Changing a minibinder against a Halobacillus DUF3055 protein

The target is a DUF3055 domain-containing protein from Halobacillus.

Target sequence: MTLRPLLEDVTQNTSTRFVSFTAGSHRFELALMKADYFQNQTMVINLPKNRQALLDHENINKIGHLEHMFQLSAMEAEELRNYLPDLL

Starting binder: HRLSDFEFNVLFSVYLERTLARLAAAAGGGDREAEERRDAAASRLMSYVQDHVDRFQDAGIDDARSIDAFLERFFS

All structures and effects described here are computed predictions, and none has been checked by experiment.

1. S13L+S43Y+D51W ranks far worse than the starting design and yields no reliable pose. In the binder's second helix, Ser43 normally hydrogen-bonds to target His65, and Asp51 forms a salt bridge with target Arg51. Bulky aromatics may disrupt both, while leucine enlarges a first-helix residue that only grazes the target. The starting design remains the current lead.

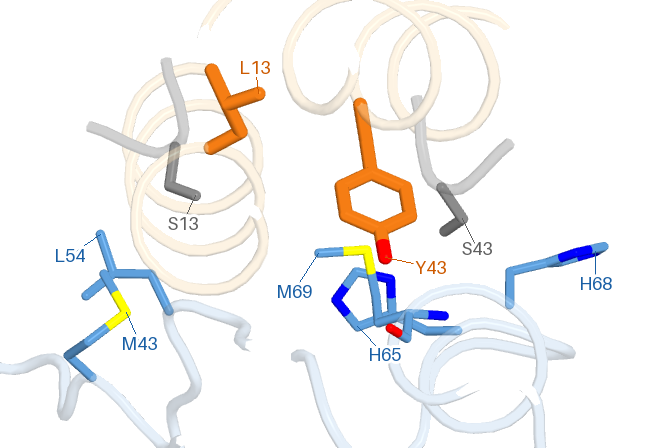
S43Y and S13L overlaid on the earlier pose near target Met43, Leu54 and His65, with old side chains gray, new ones orange and target residues blue. Here and below, any dashes link polar atoms that lie close in one sampled model; the text counts only contacts that most of the models share.

2. V10L+S43D+R65E is predicted to be strongly deleterious, with no dependable placement of the binder. Leucine may crowd the spot where binder Val10 rests on target Phe38. The other swaps add negative charge beside target His65 and in the binder's third helix, and their effects cannot be separated.

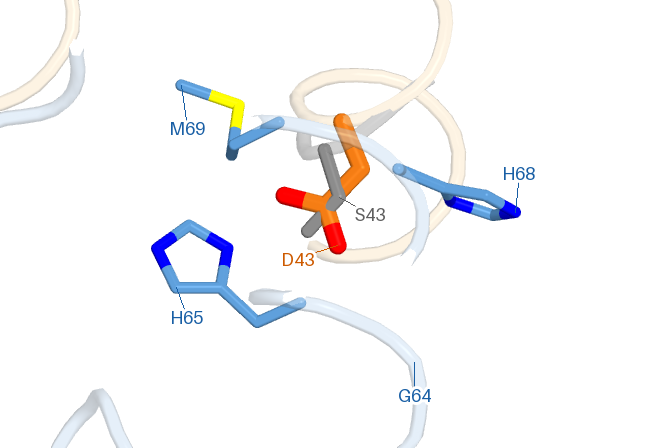
S43D with target His65, His68 and Met69.

3. F6M+S13F is computed to be highly unfavorable, leaving the pose uncertain. Methionine replaces the binder ring that lies against target Ile45 and Gln52. Position 13 again receives a large hydrophobic side chain, which may not fit beside target Met43 and Leu54.

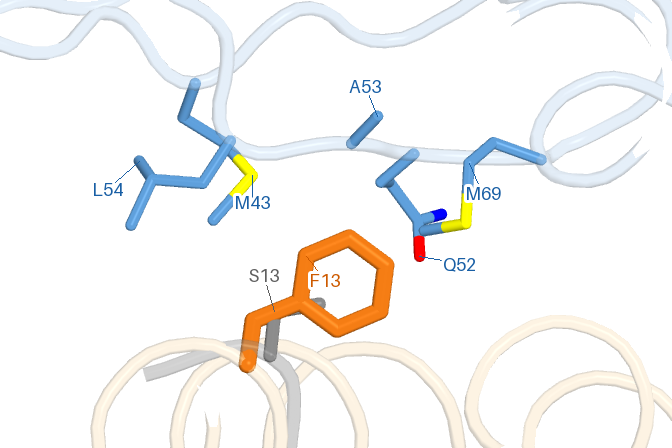
S13F with target Met43, Gln52 and Leu54.

4. D5S+S13N ranks better and becomes the current lead. Where Ser13 hardly reached the target, binder Asn13 hydrogen-bonds to the backbone of target Leu54 and packs against that residue. Binder Val10 also gains contact with target Met43. A modest amide seems suited to the exposed backbone of this strand. Position 5 has no consistent contact before or after, though its swap may still contribute.

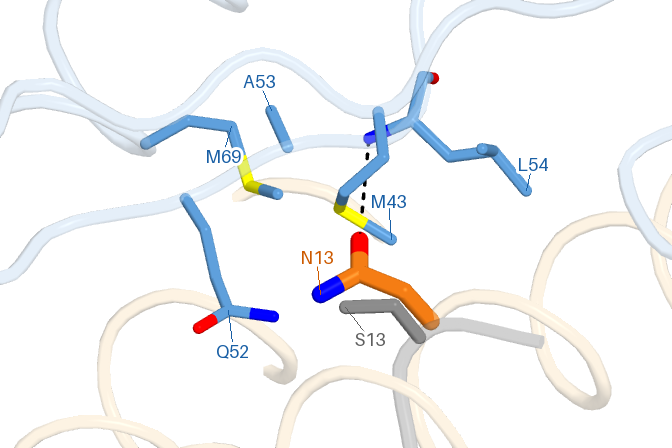
S13N with target Gln52, Ala53 and Leu54.

5. N9H+Q50Y is predicted to be deleterious and is not kept. Binder His9 adds a hydrogen bond to target Gln52, which Asn9 only packed against. Binder Tyr50 covers target Arg51, Gln52 and Met69 but loses Gln50's bond to the Met69 backbone. Binder Asn13 shifts its backbone bond from target Leu54 to Gln52, and binder Ser43 stops packing on target His65. These losses may outweigh the gains.

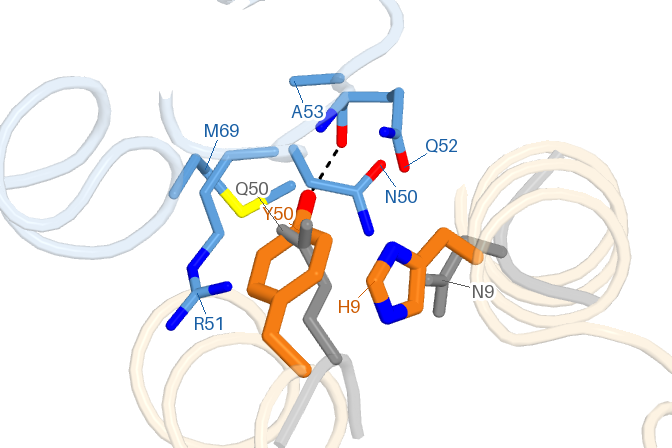
Q50Y and N9H with target Arg51, Gln52 and Met69.

6. For N9H+S43D+A64E, the ranking falls sharply and no trustworthy pose emerges. The swaps alter binder contacts with target Gln52 and His65 and put an acid in the third helix, near target Glu8. Charge repulsion is conceivable, but the contacts do not settle the cause.

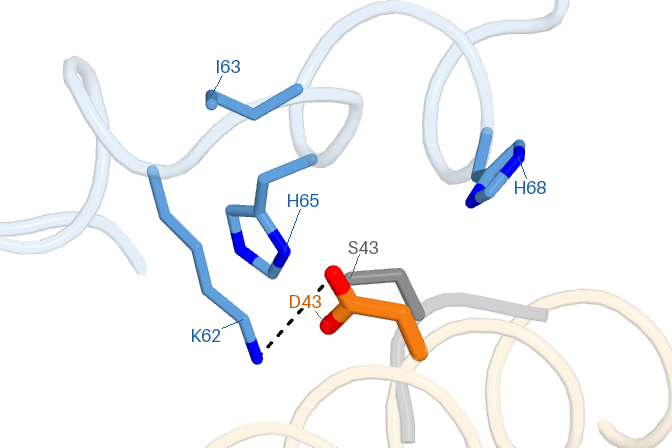
S43D with target Lys62, His65 and His68.

7. N9H+V10T+R65L is predicted to destabilize the complex greatly, and the binder finds no convincing position. Threonine resembles valine in shape but brings a hydroxyl against target Phe38 and Met43, a plausible cost on a nonpolar patch. Binder Arg65 had no regular target contact to lose.

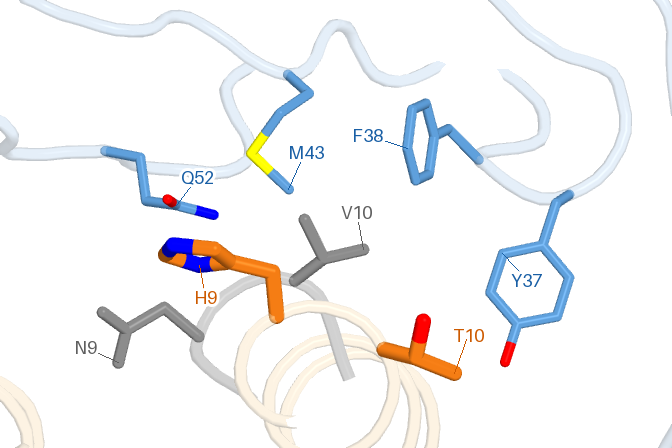
V10T and N9H overlaid on the earlier pose, with target Phe38, Met43 and Gln52.

8. F6L+Q50A+R65Q ranks much worse, without a credible pose. Alanine cannot reproduce binder Gln50's hydrogen bonds to the backbone of target Gln52 and Met69. Leucine also removes the ring at binder position 6, so two contact points may weaken together.

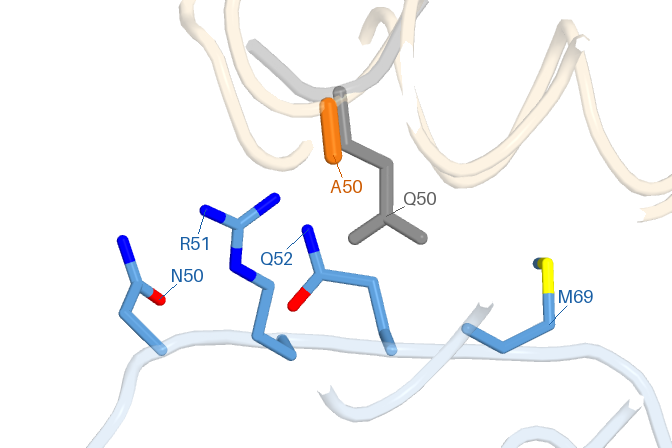
Q50A with target Arg51, Gln52 and Met69.

9. N9H+S43D+Q50Y is predicted to be beneficial and becomes the current lead. Binder His9 hydrogen-bonds to target Gln52, while binder Tyr50 packs on target Arg51 and Met69 and bonds to the Gln52 backbone. Binder Asn13 again switches to that backbone, and Val14 gains contact with target Leu54, although Ser47 loses its bond to target Arg51.

Only S43D distinguishes this design from step 5, so it earns the credit in this background. Binder Asp43 hydrogen-bonds to target His65 and packs on His65 and His68, and a carboxylate may partner histidine better than a hydroxyl does. Steps 2 and 6 also contained it, so its benefit appears to depend on the accompanying swaps.

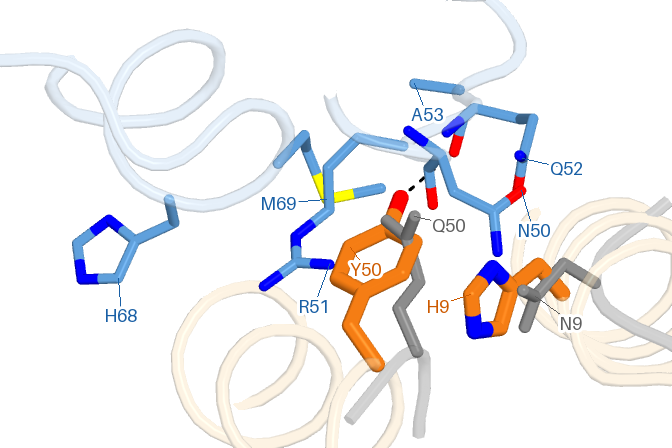
Q50Y and N9H with target Arg51, Gln52, His68 and Met69.

10. E17K+D51V is computed to be very unfavorable, with no reliable binding mode. Binder Glu17, in the first helix, hydrogen-bonds to target Gln41 and lies against Leu54, and lysine reverses its charge. Valine abolishes the salt bridge to target Arg51. Either loss could matter.

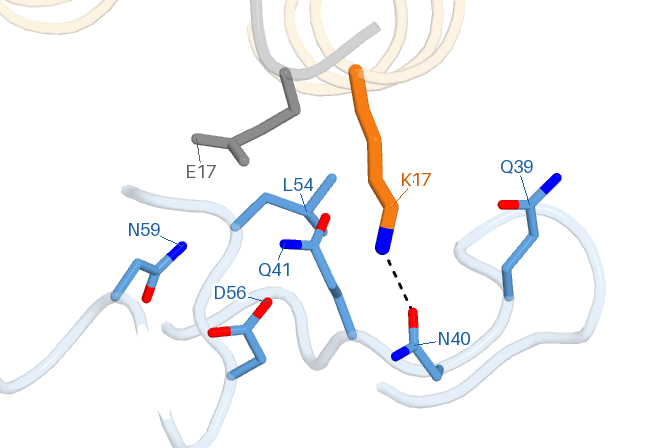
E17K with target Gln41, Leu54 and Asp56.

11. With E17H+R18E+M46E, the design ranks far worse and its placement is unresolved. Histidine may not reproduce Glu17's bond to target Gln41, and binder position 18, which only brushes target Tyr37, flips charge. Glutamate also replaces binder Met46 against target Met69, where burying a charge would probably be costly.

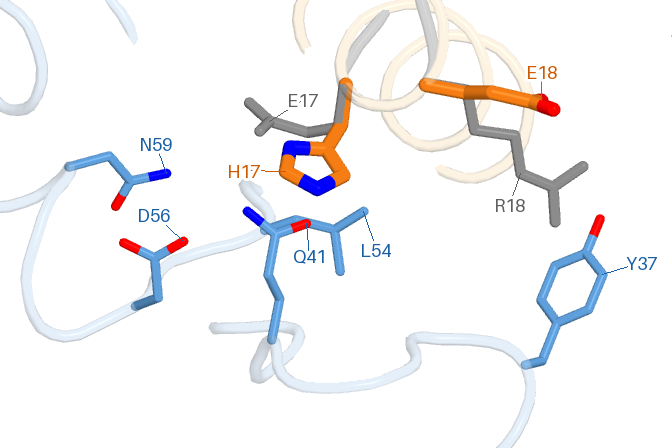
E17H and R18E overlaid on the earlier pose, with target Tyr37, Gln41 and Leu54.

12. V14F+E35Y is predicted to bind much more weakly and gives no firm pose. Binder Val14 nestles among target Tyr37, Phe38 and Leu54, where a ring may be too large. Replacing binder Glu35 removes an acid near target Glu58 but also sacrifices a salt bridge to target Lys62.

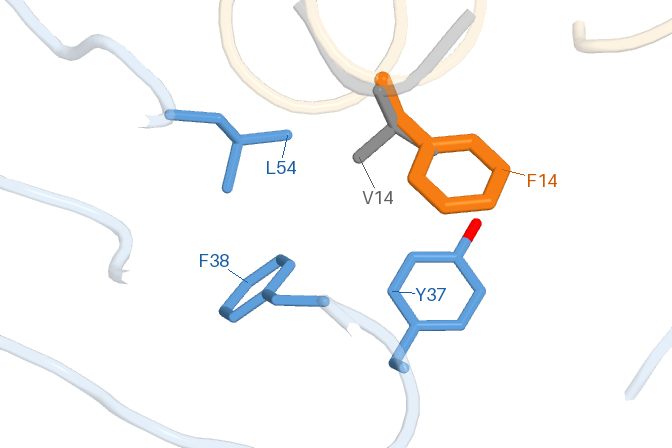
V14F overlaid on the earlier pose, with target Tyr37, Phe38 and Leu54.

13. F6H+L11A+D63E proves strongly deleterious in the prediction, leaving no dependable pose. Histidine keeps a ring at binder position 6, but a smaller, more polar one that may suit target Ile45 poorly. Binder Leu11 scarcely meets target Tyr37, and Asp63, in a binder loop, has no steady partner.

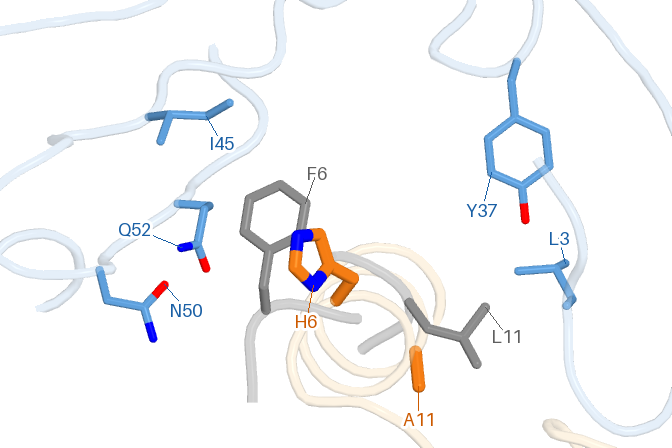
F6H and L11A overlaid on the earlier pose, with target Tyr37, Ile45 and Gln52.

14. V10P+L11V+R44F is predicted to destabilize the complex severely, and the pose is again uncertain. Proline lacks the backbone hydrogen-bond donor a helix needs, so it may distort the binder where Val10 meets target Phe38 and Met43. The other two positions make only glancing contact.

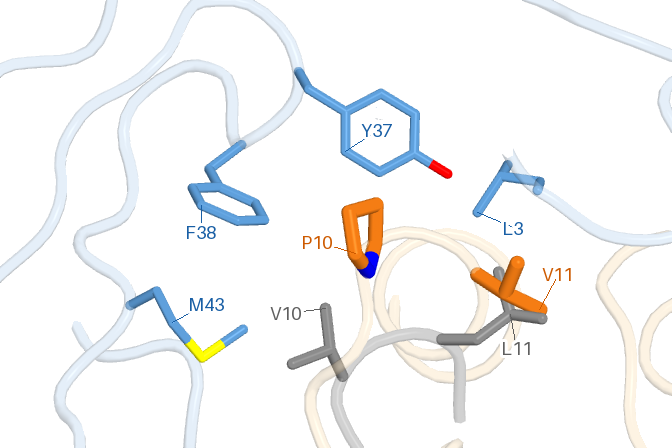
V10P and L11V overlaid on the earlier pose, with target Tyr37, Phe38 and Met43.

15. H9N+E17Q+D51R ranks far worse. Here the contacts can still be read: binder Asn9 keeps the bond to target Gln52, and binder Gln17 keeps the bond to target Gln41 but loses contact with Leu54. At binder position 51, arginine forfeits the salt bridge to target Arg51 and merely grazes target Gln71. That charge reversal is a likely contributor, though it is not isolated.

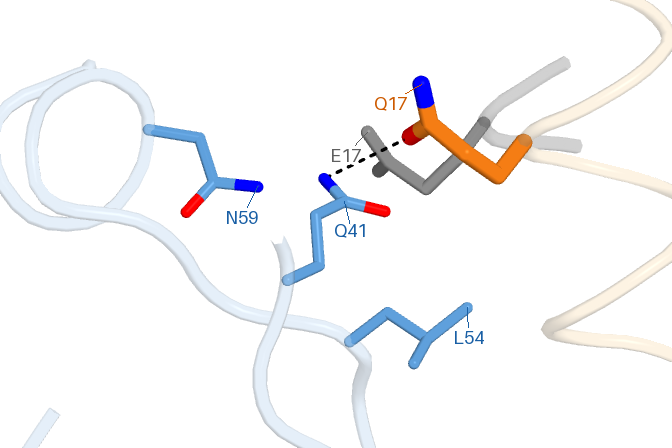
E17Q with target Gln41, Leu54 and Asn59.

16. S5N+E17K+D63E is computed to be highly unfavorable, with no convincing pose. Binder Ser5 only skims target Asn50, and Asp63 lacks a regular contact. Suspicion therefore falls on losing Glu17's fit against target Gln41 and Leu54, as in step 10.

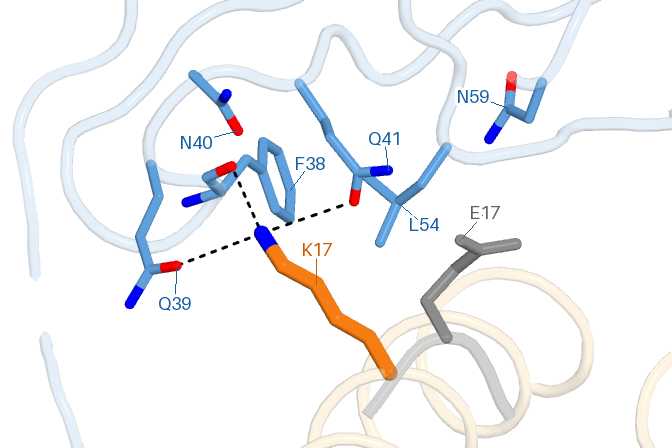
E17K with target Phe38, Gln41 and Leu54.

17. A large drop in rank follows N13D+Y50K+D63Y, and the binder cannot be placed reliably. Aspartate lacks the amide donor with which binder Asn13 may engage the target Gln52 backbone. Lysine trades binder Tyr50's ring for a positive charge beside target Arg51, which could repel it.

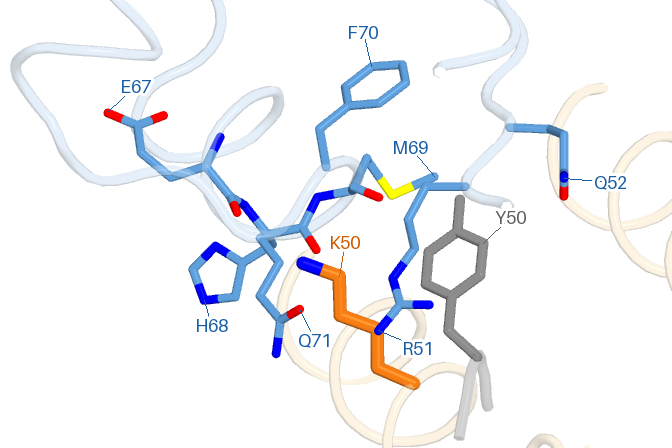
Y50K overlaid on the earlier pose, with target Arg51, Gln52 and Met69.

18. L20K+R44K+A64E is predicted to stabilize the complex and becomes the current lead. Binder position 20 stays clear of the target, position 44 still only brushes target His68, and Glu64 sits near the like-charged target Glu8. Elsewhere, binder Tyr50 gains packing on target Gln52, binder Asp63 meets target Leu7, and binder Glu35 no longer lies close to target Glu58. These indirect shifts may help, but the swapped residues' own contacts do not explain the gain.

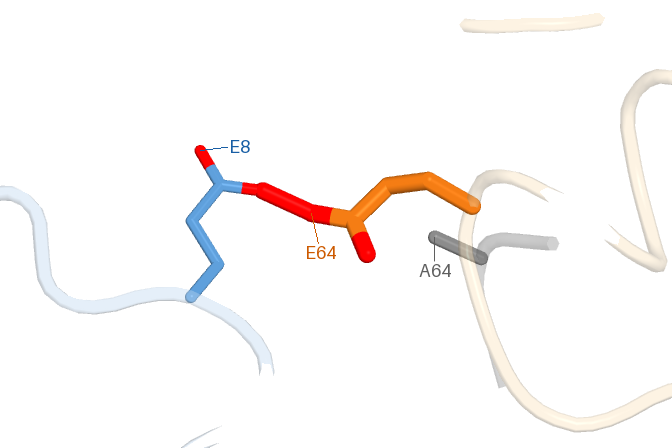
A64E with target Glu8.

The design from step 18 is the best overall. It carries D5S+N9H+S13N+L20K+S43D+R44K+Q50Y+A64E, ranks far better than the start and has a confidently predicted interface.

Final binder: HRLSSFEFHVLFNVYLERTKARLAAAAGGGDREAEERRDAAADKLMSYVYDHVDRFQDAGIDDERSIDAFLERFFS

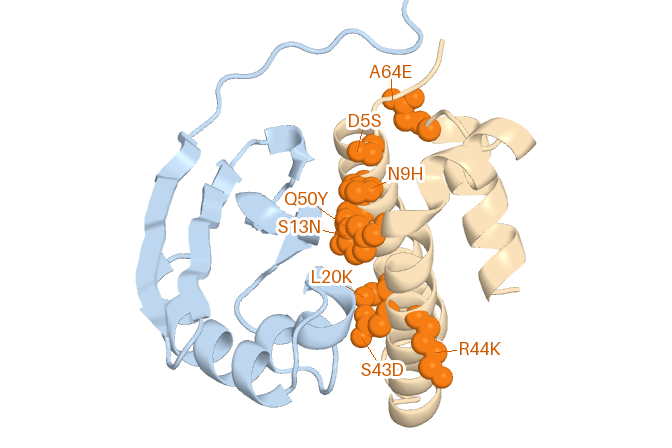
The whole final complex, with the target pale blue, the binder pale orange and side chains that differ from the start as orange spheres.

On the binder's first helix, the predictions favor Phe6 against target Ile45 and Gln52, and compact, nonpolar Val10 and Val14 on the patch formed by target Tyr37, Phe38, Met43 and Leu54. Polar partners complete this face: binder Ser5, His9 and Asn13 hydrogen-bond to target Asn50 or Gln52, and binder Glu17 to target Gln41.

On the second helix, they favor binder Met46 and Tyr50 over target Met69, with Tyr50 also bonding to the target backbone and Ser47 resting on target His68. Acids suit binder positions 39, 43 and 51, facing target Lys62, His65 and Arg51 respectively. Asp43 and the His9 and Tyr50 pair are best adopted together.

The predictions argue against replacing binder Phe6, Glu17 or Asp51, adding hydrophobic bulk at 10, 13 or 14, putting threonine or proline at 10, and placing positive charge opposite target Arg51. Because every step combines swaps, these are tendencies to test one position at a time.